Interviewer: One glutamate on a helix of the target, the (2Fe-2S) ferredoxin domain-containing protein from Victivallis, sits amid both greasy and hydrogen-bonding binder residues. Here are the sequences we start from.
Target: MAKPKIVICLGSSCFARGNEENIRVVEAYLAENSYRDEVEVELSGTLCQARCADGPNVIIDGVTYSKVDPGVMLDLLRKTLPPRGN
Starting binder: SPSLQAQADILIEFDVIIRLLKEGGMSKKLIMNGIRTASEMLRENGFYDEALEVTSILIDFANAFDSPKEYKKFAKKMKKTEQKVINKMKAMN

Structure prediction before any mutation:
Amino acid sequence: MAKPKIVICLGSSCFARGNEENIRVVEAYLAENSYRDEVEVELSGTLCQARCADGPNVIIDGVTYSKVDPGVMLDLLRKTLPPRGN
Amino acid sequence: SPSLQAQADILIEFDVIIRLLKEGGMSKKLIMNGIRTASEMLRENGFYDEALEVTSILIDFANAFDSPKEYKKFAKKMKKTEQKVINKMKAMN
Repeated sequence: MAKPKIVICLGSSCFARGNEENIRVVEAYLAENSYRDEVEVELSGTLCQARCADGPNVIIDGVTYSKVDPGVMLDLLRKTLPPRGN
Repeated sequence: SPSLQAQADILIEFDVIIRLLKEGGMSKKLIMNGIRTASEMLRENGFYDEALEVTSILIDFANAFDSPKEYKKFAKKMKKTEQKVINKMKAMN
């Protein structure tokens, strides 16, 4: 089973729009729901296209999501990685 | 010579990695991916000596004990290299 991959863009447009906080949201979610060994998270600033007016951008399994604030980030995480409660 | 955008992107990568190292609580793999990206960005933009330094830091970090004390040590190493890059960028501009 292929691991889900989340790429968080750190290009200056995405950084200015707050994508750094999304790193903390993702890492906390993966830890709290026991997904750390099942998901790969990358930080990438060099793959930014010029002028990403739609930032912050996050890529999940090759699909780019725009305007991802922390609430949207949580929604995307819950959709792709269901919460694990026992 | 690298554009102002590329210069900003490099410094942001460093600053985020340094902050995450100091904070703790991030997975070792995430930090390693960030350090590797910083080395690649440096190399792509002509900062060859600093790219080699960051690759050396990555290798040492991969072998280091996973503790807050070690992470703070690596934050200092990354900051020293970042300062060298900042100094070179000032000379360009």
That glutamate is the target's E27. What surrounds it?

Designer: In the starting model, the binder's M26 and L30 pack on it, while S27 hydrogen-bonds to it. Nearby on the target, E20 and R24 offer charges, I23 is greasy, and L10 and L43 add more greasy surface. The binder answers with two helices and the loop between them. Everything here is computed, not measured: the structures are predictions, and each verdict on binding is read from how the interface looks in them.

Interviewer: The first mutant carries two swaps, S27→N in the binder's loop and K29→D at the start of its helix 2. How does it fare?

Designer: Predicted binding is greatly reduced, so the starting design remains the incumbent. S27 had hydrogen-bonded to the target's E27 through both backbone and side chain, and packed on R36. K29 had packed on the target's E40, with K3 close by. The mutant's model is too uncertain to show what replaces these contacts. An acid near E40 probably adds repulsion, but the pair doesn't reveal which swap matters more.

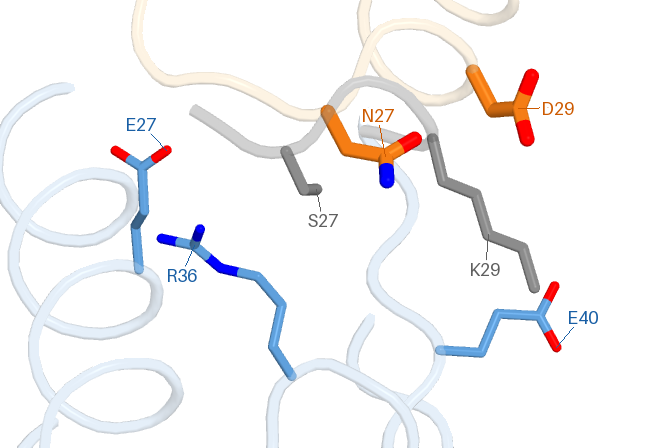
Binder swaps S27→N and K29→D near the target's E27, R36 and E40, with the old side chains in gray, the new ones in orange and the target's residues in blue. In every panel, a dashed line is a polar contact in that particular model; the description keeps to bonds found in a majority of the models.

Interviewer: Next, E13→D in helix 1 together with G25→L in the loop?

Designer: This mutant is predicted to bind more weakly, and the incumbent stays. E13 only grazed the target's L10, L43 and G45, while G25 gave a backbone hydrogen bond to R36. The new model can't be trusted at the level of contacts, so the cause stays open. Aspartate does keep a negative charge beside the leucines, which probably offers them little.

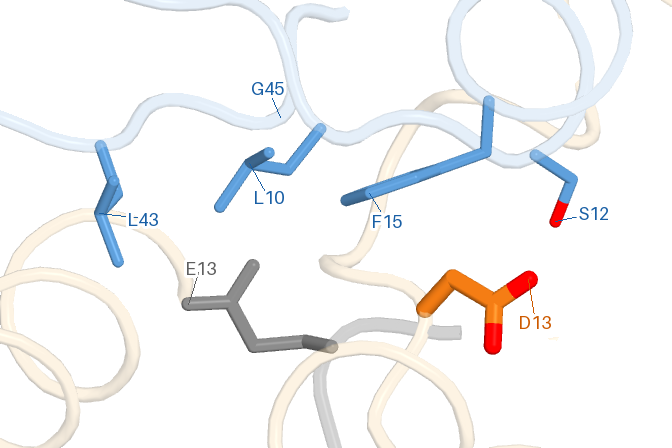
Binder swap E13→D near the target's L10, S12, F15, L43 and G45.

Interviewer: Now position 29 by itself, with K29→E?

Designer: The swap is predicted to be deleterious, and it isn't carried forward. Lysine packed on the target's E40, an attractive pairing of charges, despite having K3 nearby. Glutamate reverses the charge, so repulsion from E40 is the likely problem, though the predicted pose is too unsure to confirm it.

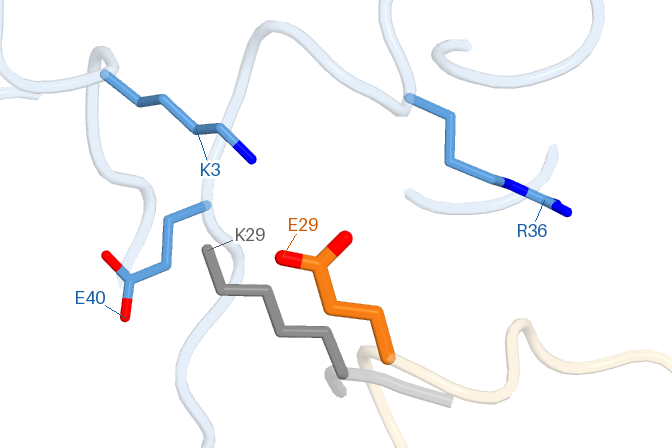
Binder swap K29→E near the target's K3, R36 and E40.

Interviewer: And L20→V, in helix 1?

Designer: Predicted binding drops sharply, and the incumbent holds. L20 packs on the target's I23, greasy against greasy. Valine keeps that character but is smaller, so it perhaps fills the space less well. No dependable contacts can be read for the new side chain.

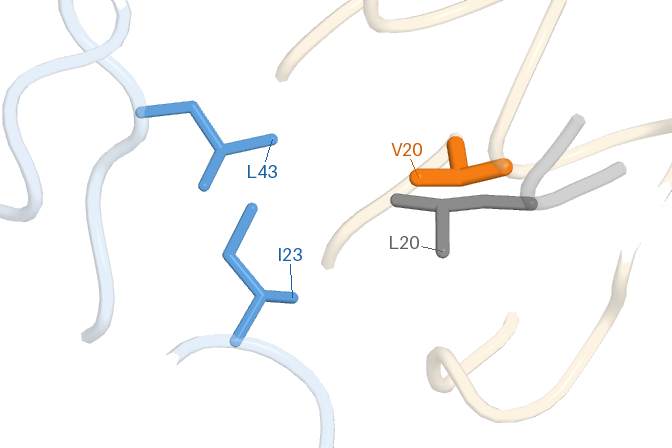
Binder swap L20→V near the target's I23 and L43.

Interviewer: What about V16→L, also in helix 1?

Designer: It is predicted to be strongly deleterious, so V16 stays. Valine packed on the target's L10 and F15. Leucine is just as greasy, so its different shape is the likelier trouble, but the model gives no reliable view of where it goes.

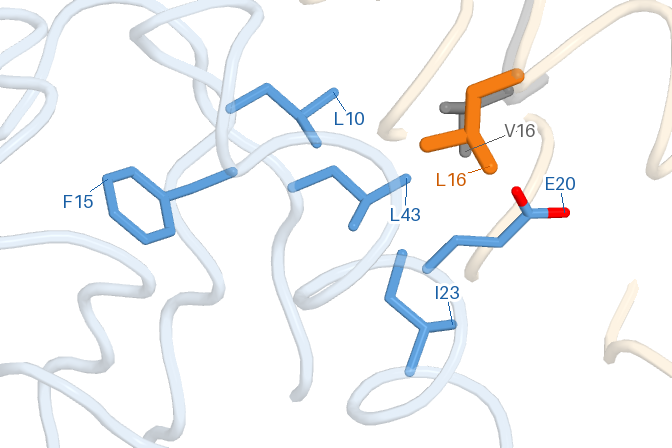
Binder swap V16→L near the target's L10, F15, E20, I23 and L43.

Interviewer: In the loop, M26→N?

Designer: This mutant is predicted to bind far more weakly, and it is set aside. M26 laid a long, greasy side chain against the target's E27. Asparagine is shorter and polar, and probably can't replace that packing. Its own contacts remain unresolved.

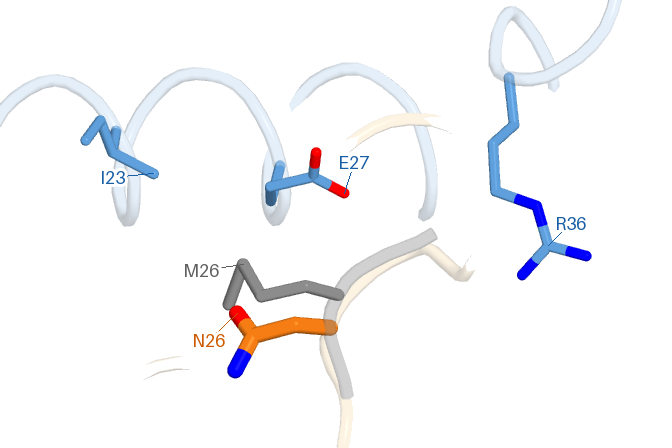
Binder swap M26→N near the target's I23, E27 and R36.

Interviewer: Back to position 13, this time with E13→M?

Designer: Predicted binding is greatly improved, and this mutant becomes the incumbent. Where E13 merely skirted the target's L10, L43 and G45, M13 packs on L10, L43 and S44. Trading a charge for a greasy side chain likely suits the two leucines. Around it, the binder's R19 now also packs on E20, and N33 packs on E42 while its hydrogen bond moves from the backbone of V41 to that of L43.

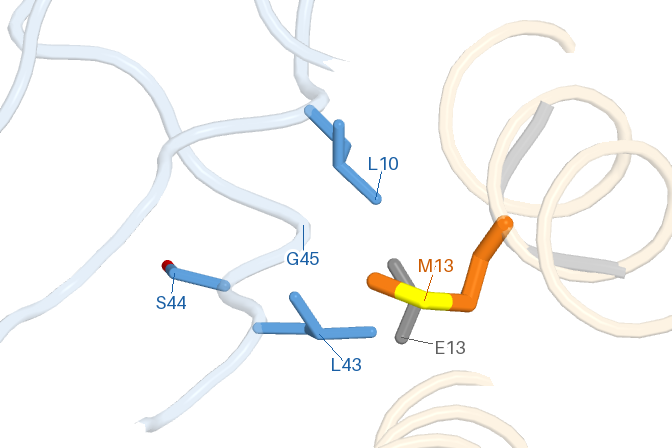
Binder swap E13→M near the target's L10, L43, S44 and G45.

Interviewer: With M13 in place, L20→Q in helix 1 and M41→H in helix 2?

Designer: The pair is predicted to be strongly deleterious, and the incumbent is unchanged. L20 packed on the target's I23 and M41 on G45. Glutamine is polar and probably a poor partner for isoleucine. The low-confidence pose shows no replacement contacts, and M41→H can't be judged separately.

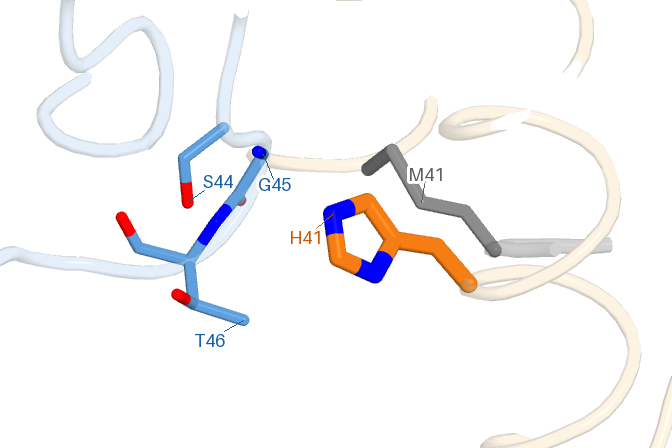
Binder swap M41→H near the target's S44, G45 and T46.

Interviewer: Then M26→E in the loop with N33→H in helix 2?

Designer: It is predicted to bind much more weakly, so neither swap is kept. M26 had packed on the target's R24 and E27, while N33 packed on E42 and hydrogen-bonded to the backbone of L43. A glutamate at 26 probably meets repulsion from E27. The model is too vague to show what either new residue does.

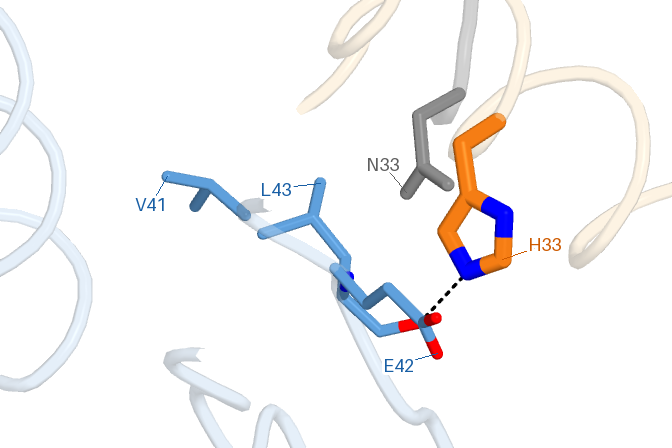
Binder swap N33→H near the target's V41, E42 and L43.

Interviewer: Two histidines next: R19→H in helix 1 and M26→H in the loop?

Designer: Predicted binding is much reduced, and the incumbent stands. R19 had formed a salt bridge with the target's E20, whereas H19 hydrogen-bonds to R24 instead. H26 gains a hydrogen bond to E27 and still packs there, but loses R24. Elsewhere, I12 leaves S12, and S27 loses its side-chain hydrogen bond to E27. Histidine is mostly uncharged at neutral pH, so it is probably a weaker partner for E20 than arginine.

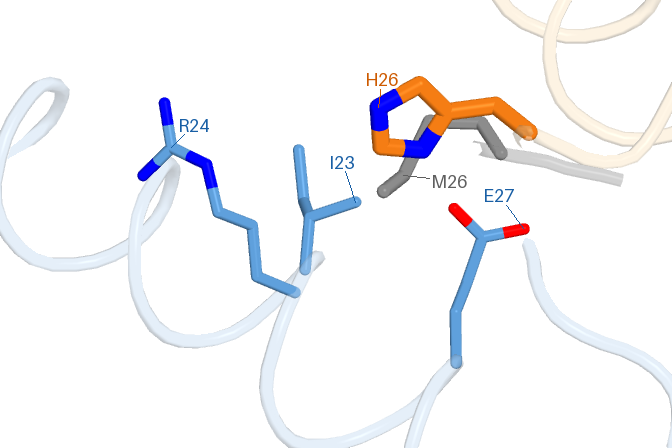
Binder swap M26→H near the target's I23, R24 and E27.

Interviewer: Neighbors in helix 1 now, R19→E and L20→P?

Designer: The combination is predicted to be strongly deleterious and goes no further. E19 sits close to the target's E20, so a salt bridge gives way to like charges, a likely source of repulsion. P20 holds no steady contact where L20 packed on I23. The binder's E23 also loses its salt bridge with R24, and M26 shifts from E27 to I23.

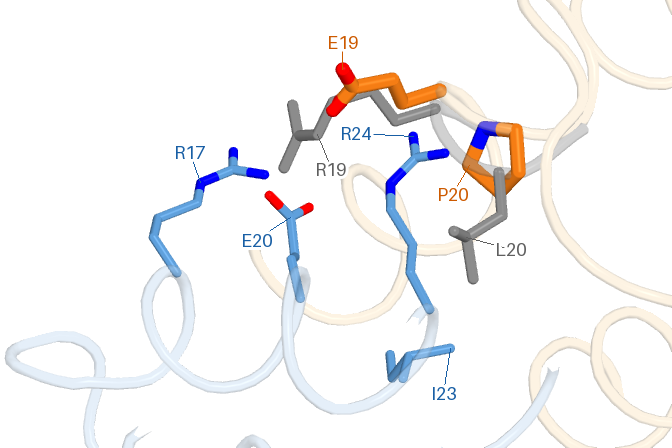
Binder swaps R19→E and L20→P near the target's R17, E20, I23 and R24.

Interviewer: What do V16→I and G25→K do together?

Designer: Predicted binding is improved, and both swaps enter the incumbent. Yet their own contacts barely explain it: I16 packs on the target's L10 and E20, as V16 did, and K25 only brushes R36, as G25 did. Elsewhere, L30 reaches I23 and T37 packs on S44, while I12 loses S12, M13 loses L43 and R19 no longer packs on E20. Isoleucine does add a little greasy bulk, which may help, but the two swaps aren't separated.

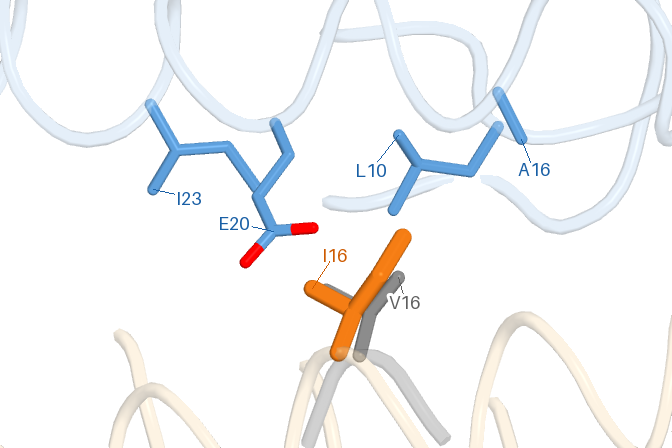
Binder swap V16→I near the target's L10, A16, E20 and I23.

Interviewer: S27→A in the loop, plus T37→P in helix 2?

Designer: This mutant is predicted to bind far more weakly, and the incumbent stays. A27 still packs on the target's R36 but loses both hydrogen bonds to E27; alanine has no polar side chain to offer, which probably hurts. P37 gives up T37's hydrogen bond to the backbone of L43 and its packing on S44. L30 also loses E27 and L43, though M13 regains L43. The swaps share the blame.

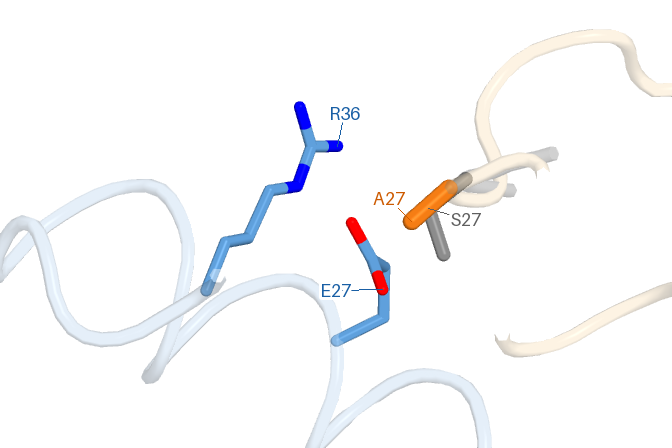
Binder swap S27→A near the target's E27 and R36.

Interviewer: I16→L with S27→R?

Designer: A large predicted loss, so neither is adopted. On paper the new contacts look respectable: L16 keeps the target's L10 and E20 and adds I23, while R27 makes a salt bridge with E27 and hydrogen-bonds to the backbone of R36. But L20 and L30 both lose I23, and the backbone hydrogen bond from position 27 to E27 is gone. R27 also packs on R36, where two positive charges likely repel.

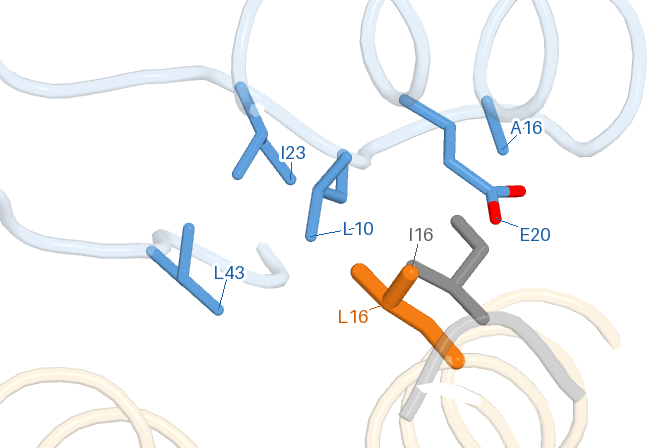
Binder swap I16→L near the target's L10, A16, E20, I23 and L43.

Interviewer: Both in helix 1, A8→P and E23→G?

Designer: Predicted binding is reduced, and the incumbent is retained. A8 had no steady contact, and P8 only grazes the target's S13. E23 had a salt bridge with R24, despite lying close to E20; G23 touches nothing steadily. Glycine has no charge to offer R24, a plausible part of the loss. L30 also drops I23.

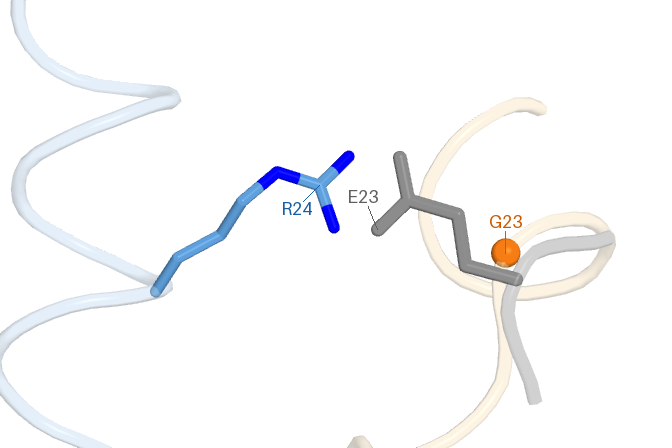
Binder swap E23→G near the target's R24.

Interviewer: How about D9→H in helix 1 and T37→I in helix 2?

Designer: The mutant is predicted to bind more tightly, and both swaps are carried forward. D9 packed on the target's G11 and hydrogen-bonded to the backbone of S12. H9 packs on G11, S12 and S13, hydrogen-bonds to the backbone of L10, and makes a backbone hydrogen bond to S13. I37 gives up T37's hydrogen bond to the backbone of L43 but packs on L43, S44 and G45. Its greasier side chain probably suits L43, though the gain belongs to the pair.

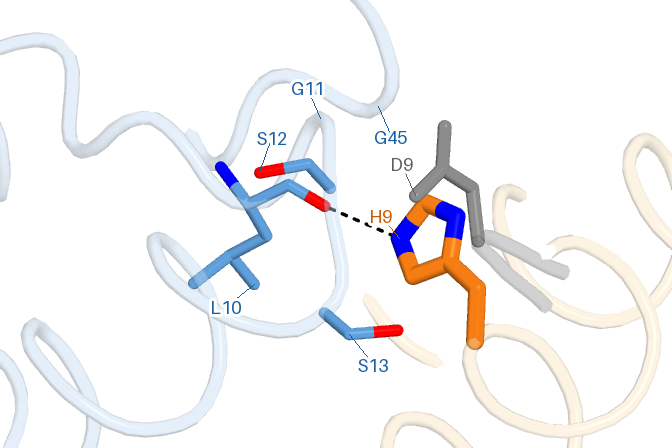
Binder swap D9→H near the target's L10, G11, S12, S13 and G45.

Interviewer: On that incumbent, S27→Y and L30→H?

Designer: They are predicted to be strongly deleterious together, and the incumbent is kept. Y27 retains its backbone hydrogen bond to the target's E27 and its packing on R36, and adds a hydrogen bond to D37, but loses the side-chain one to E27. H30 hydrogen-bonds to E27 and packs on V41, yet leaves I23 and L43. Polar histidine is probably a poor match for those greasy residues. H9 loses its backbone hydrogen bond to S13 as well.

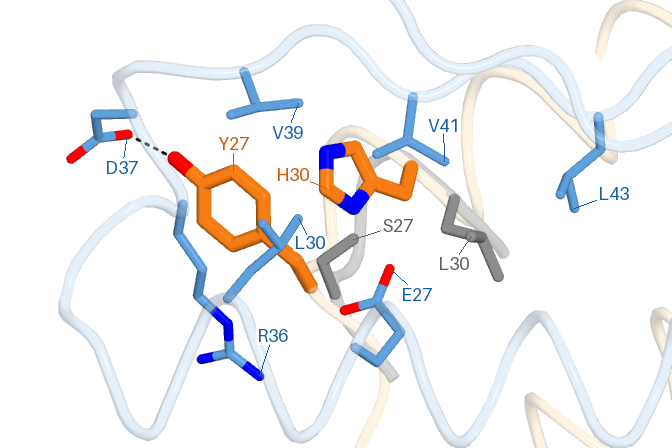
Binder swaps L30→H and S27→Y near the target's E27, L30, R36, D37, V39, V41 and L43.

Interviewer: And E23→R in helix 1 with I37→L in helix 2?

Designer: Predicted binding falls steeply, so the incumbent remains. R23 still packs on the target's R24, but a salt bridge has become a meeting of like charges, which likely repel. L37 keeps L43 and S44 and loses G45. H9 again drops its backbone hydrogen bond to S13, and L20 no longer packs on R24. The two swaps can't be weighed apart.

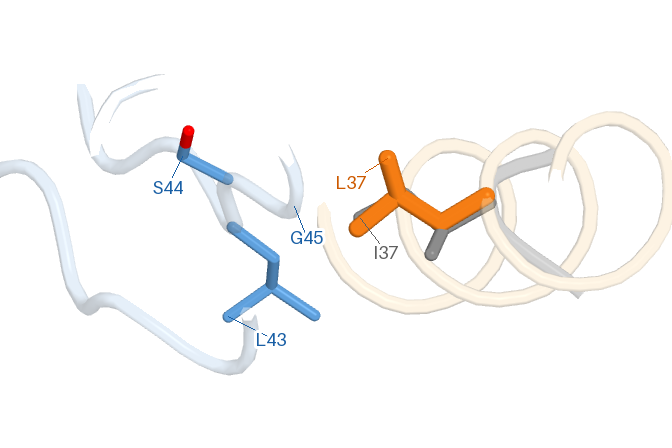
Binder swap I37→L near the target's L43, S44 and G45.

Interviewer: Which design stands as the overall best?

Designer: The one carrying D9→H, E13→M, V16→I, G25→K and T37→I. It is predicted to bind much more tightly than the starting design.
Final binder: SPSLQAQAHILIMFDIIIRLLKEGKMSKKLIMNGIRIASEMLRENGFYDEALEVTSILIDFANAFDSPKEYKKFAKKMKKTEQKVINKMKAMN

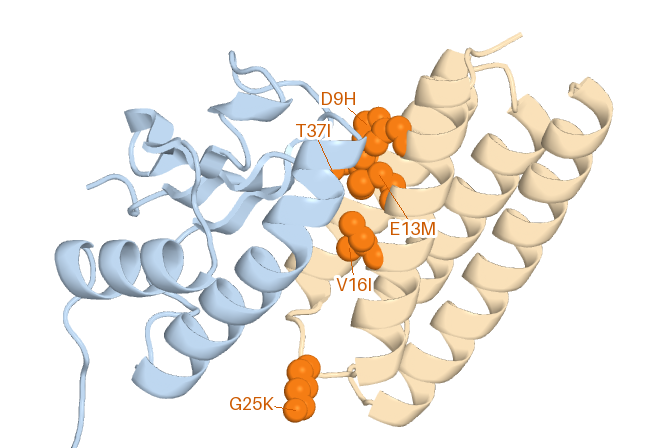
The whole final complex, with the target in pale blue, the binder in pale orange, and the side chains that differ from the start as orange spheres.

Interviewer: So what does this target want from a binder?

Designer: The predictions favor greasy side chains against its greasy patches. The clearest case is position 13, where methionine beside the target's L10 brings a large predicted gain on its own. At 20, facing I23, they favor leucine: valine alone is costly, and glutamine and proline fail in pairs. At 16 they favor valine or isoleucine over leucine, although isoleucine's gain came alongside G25→K. L30 and I37 cover I23, L43 and their surroundings, but evidence there comes only from paired swaps.

Charges should be complementary. R19 faces the target's E20 and E23 faces R24; every mutant that disturbs either is predicted to be worse, always with a second swap present. An acid at 29, near E40, is best avoided, as K29→E shows alone.

Around E27, the predictions favor a long, greasy methionine at 26, where asparagine alone is costly, and a small, hydrogen-bonding serine at 27, where all the replacements came in pairs. N33 is worth keeping for its hydrogen bond to the backbone of L43, and histidine at 9 for its contacts from L10 to S13, with the same caution about pairs. What lysine at 25 contributes remains unsettled.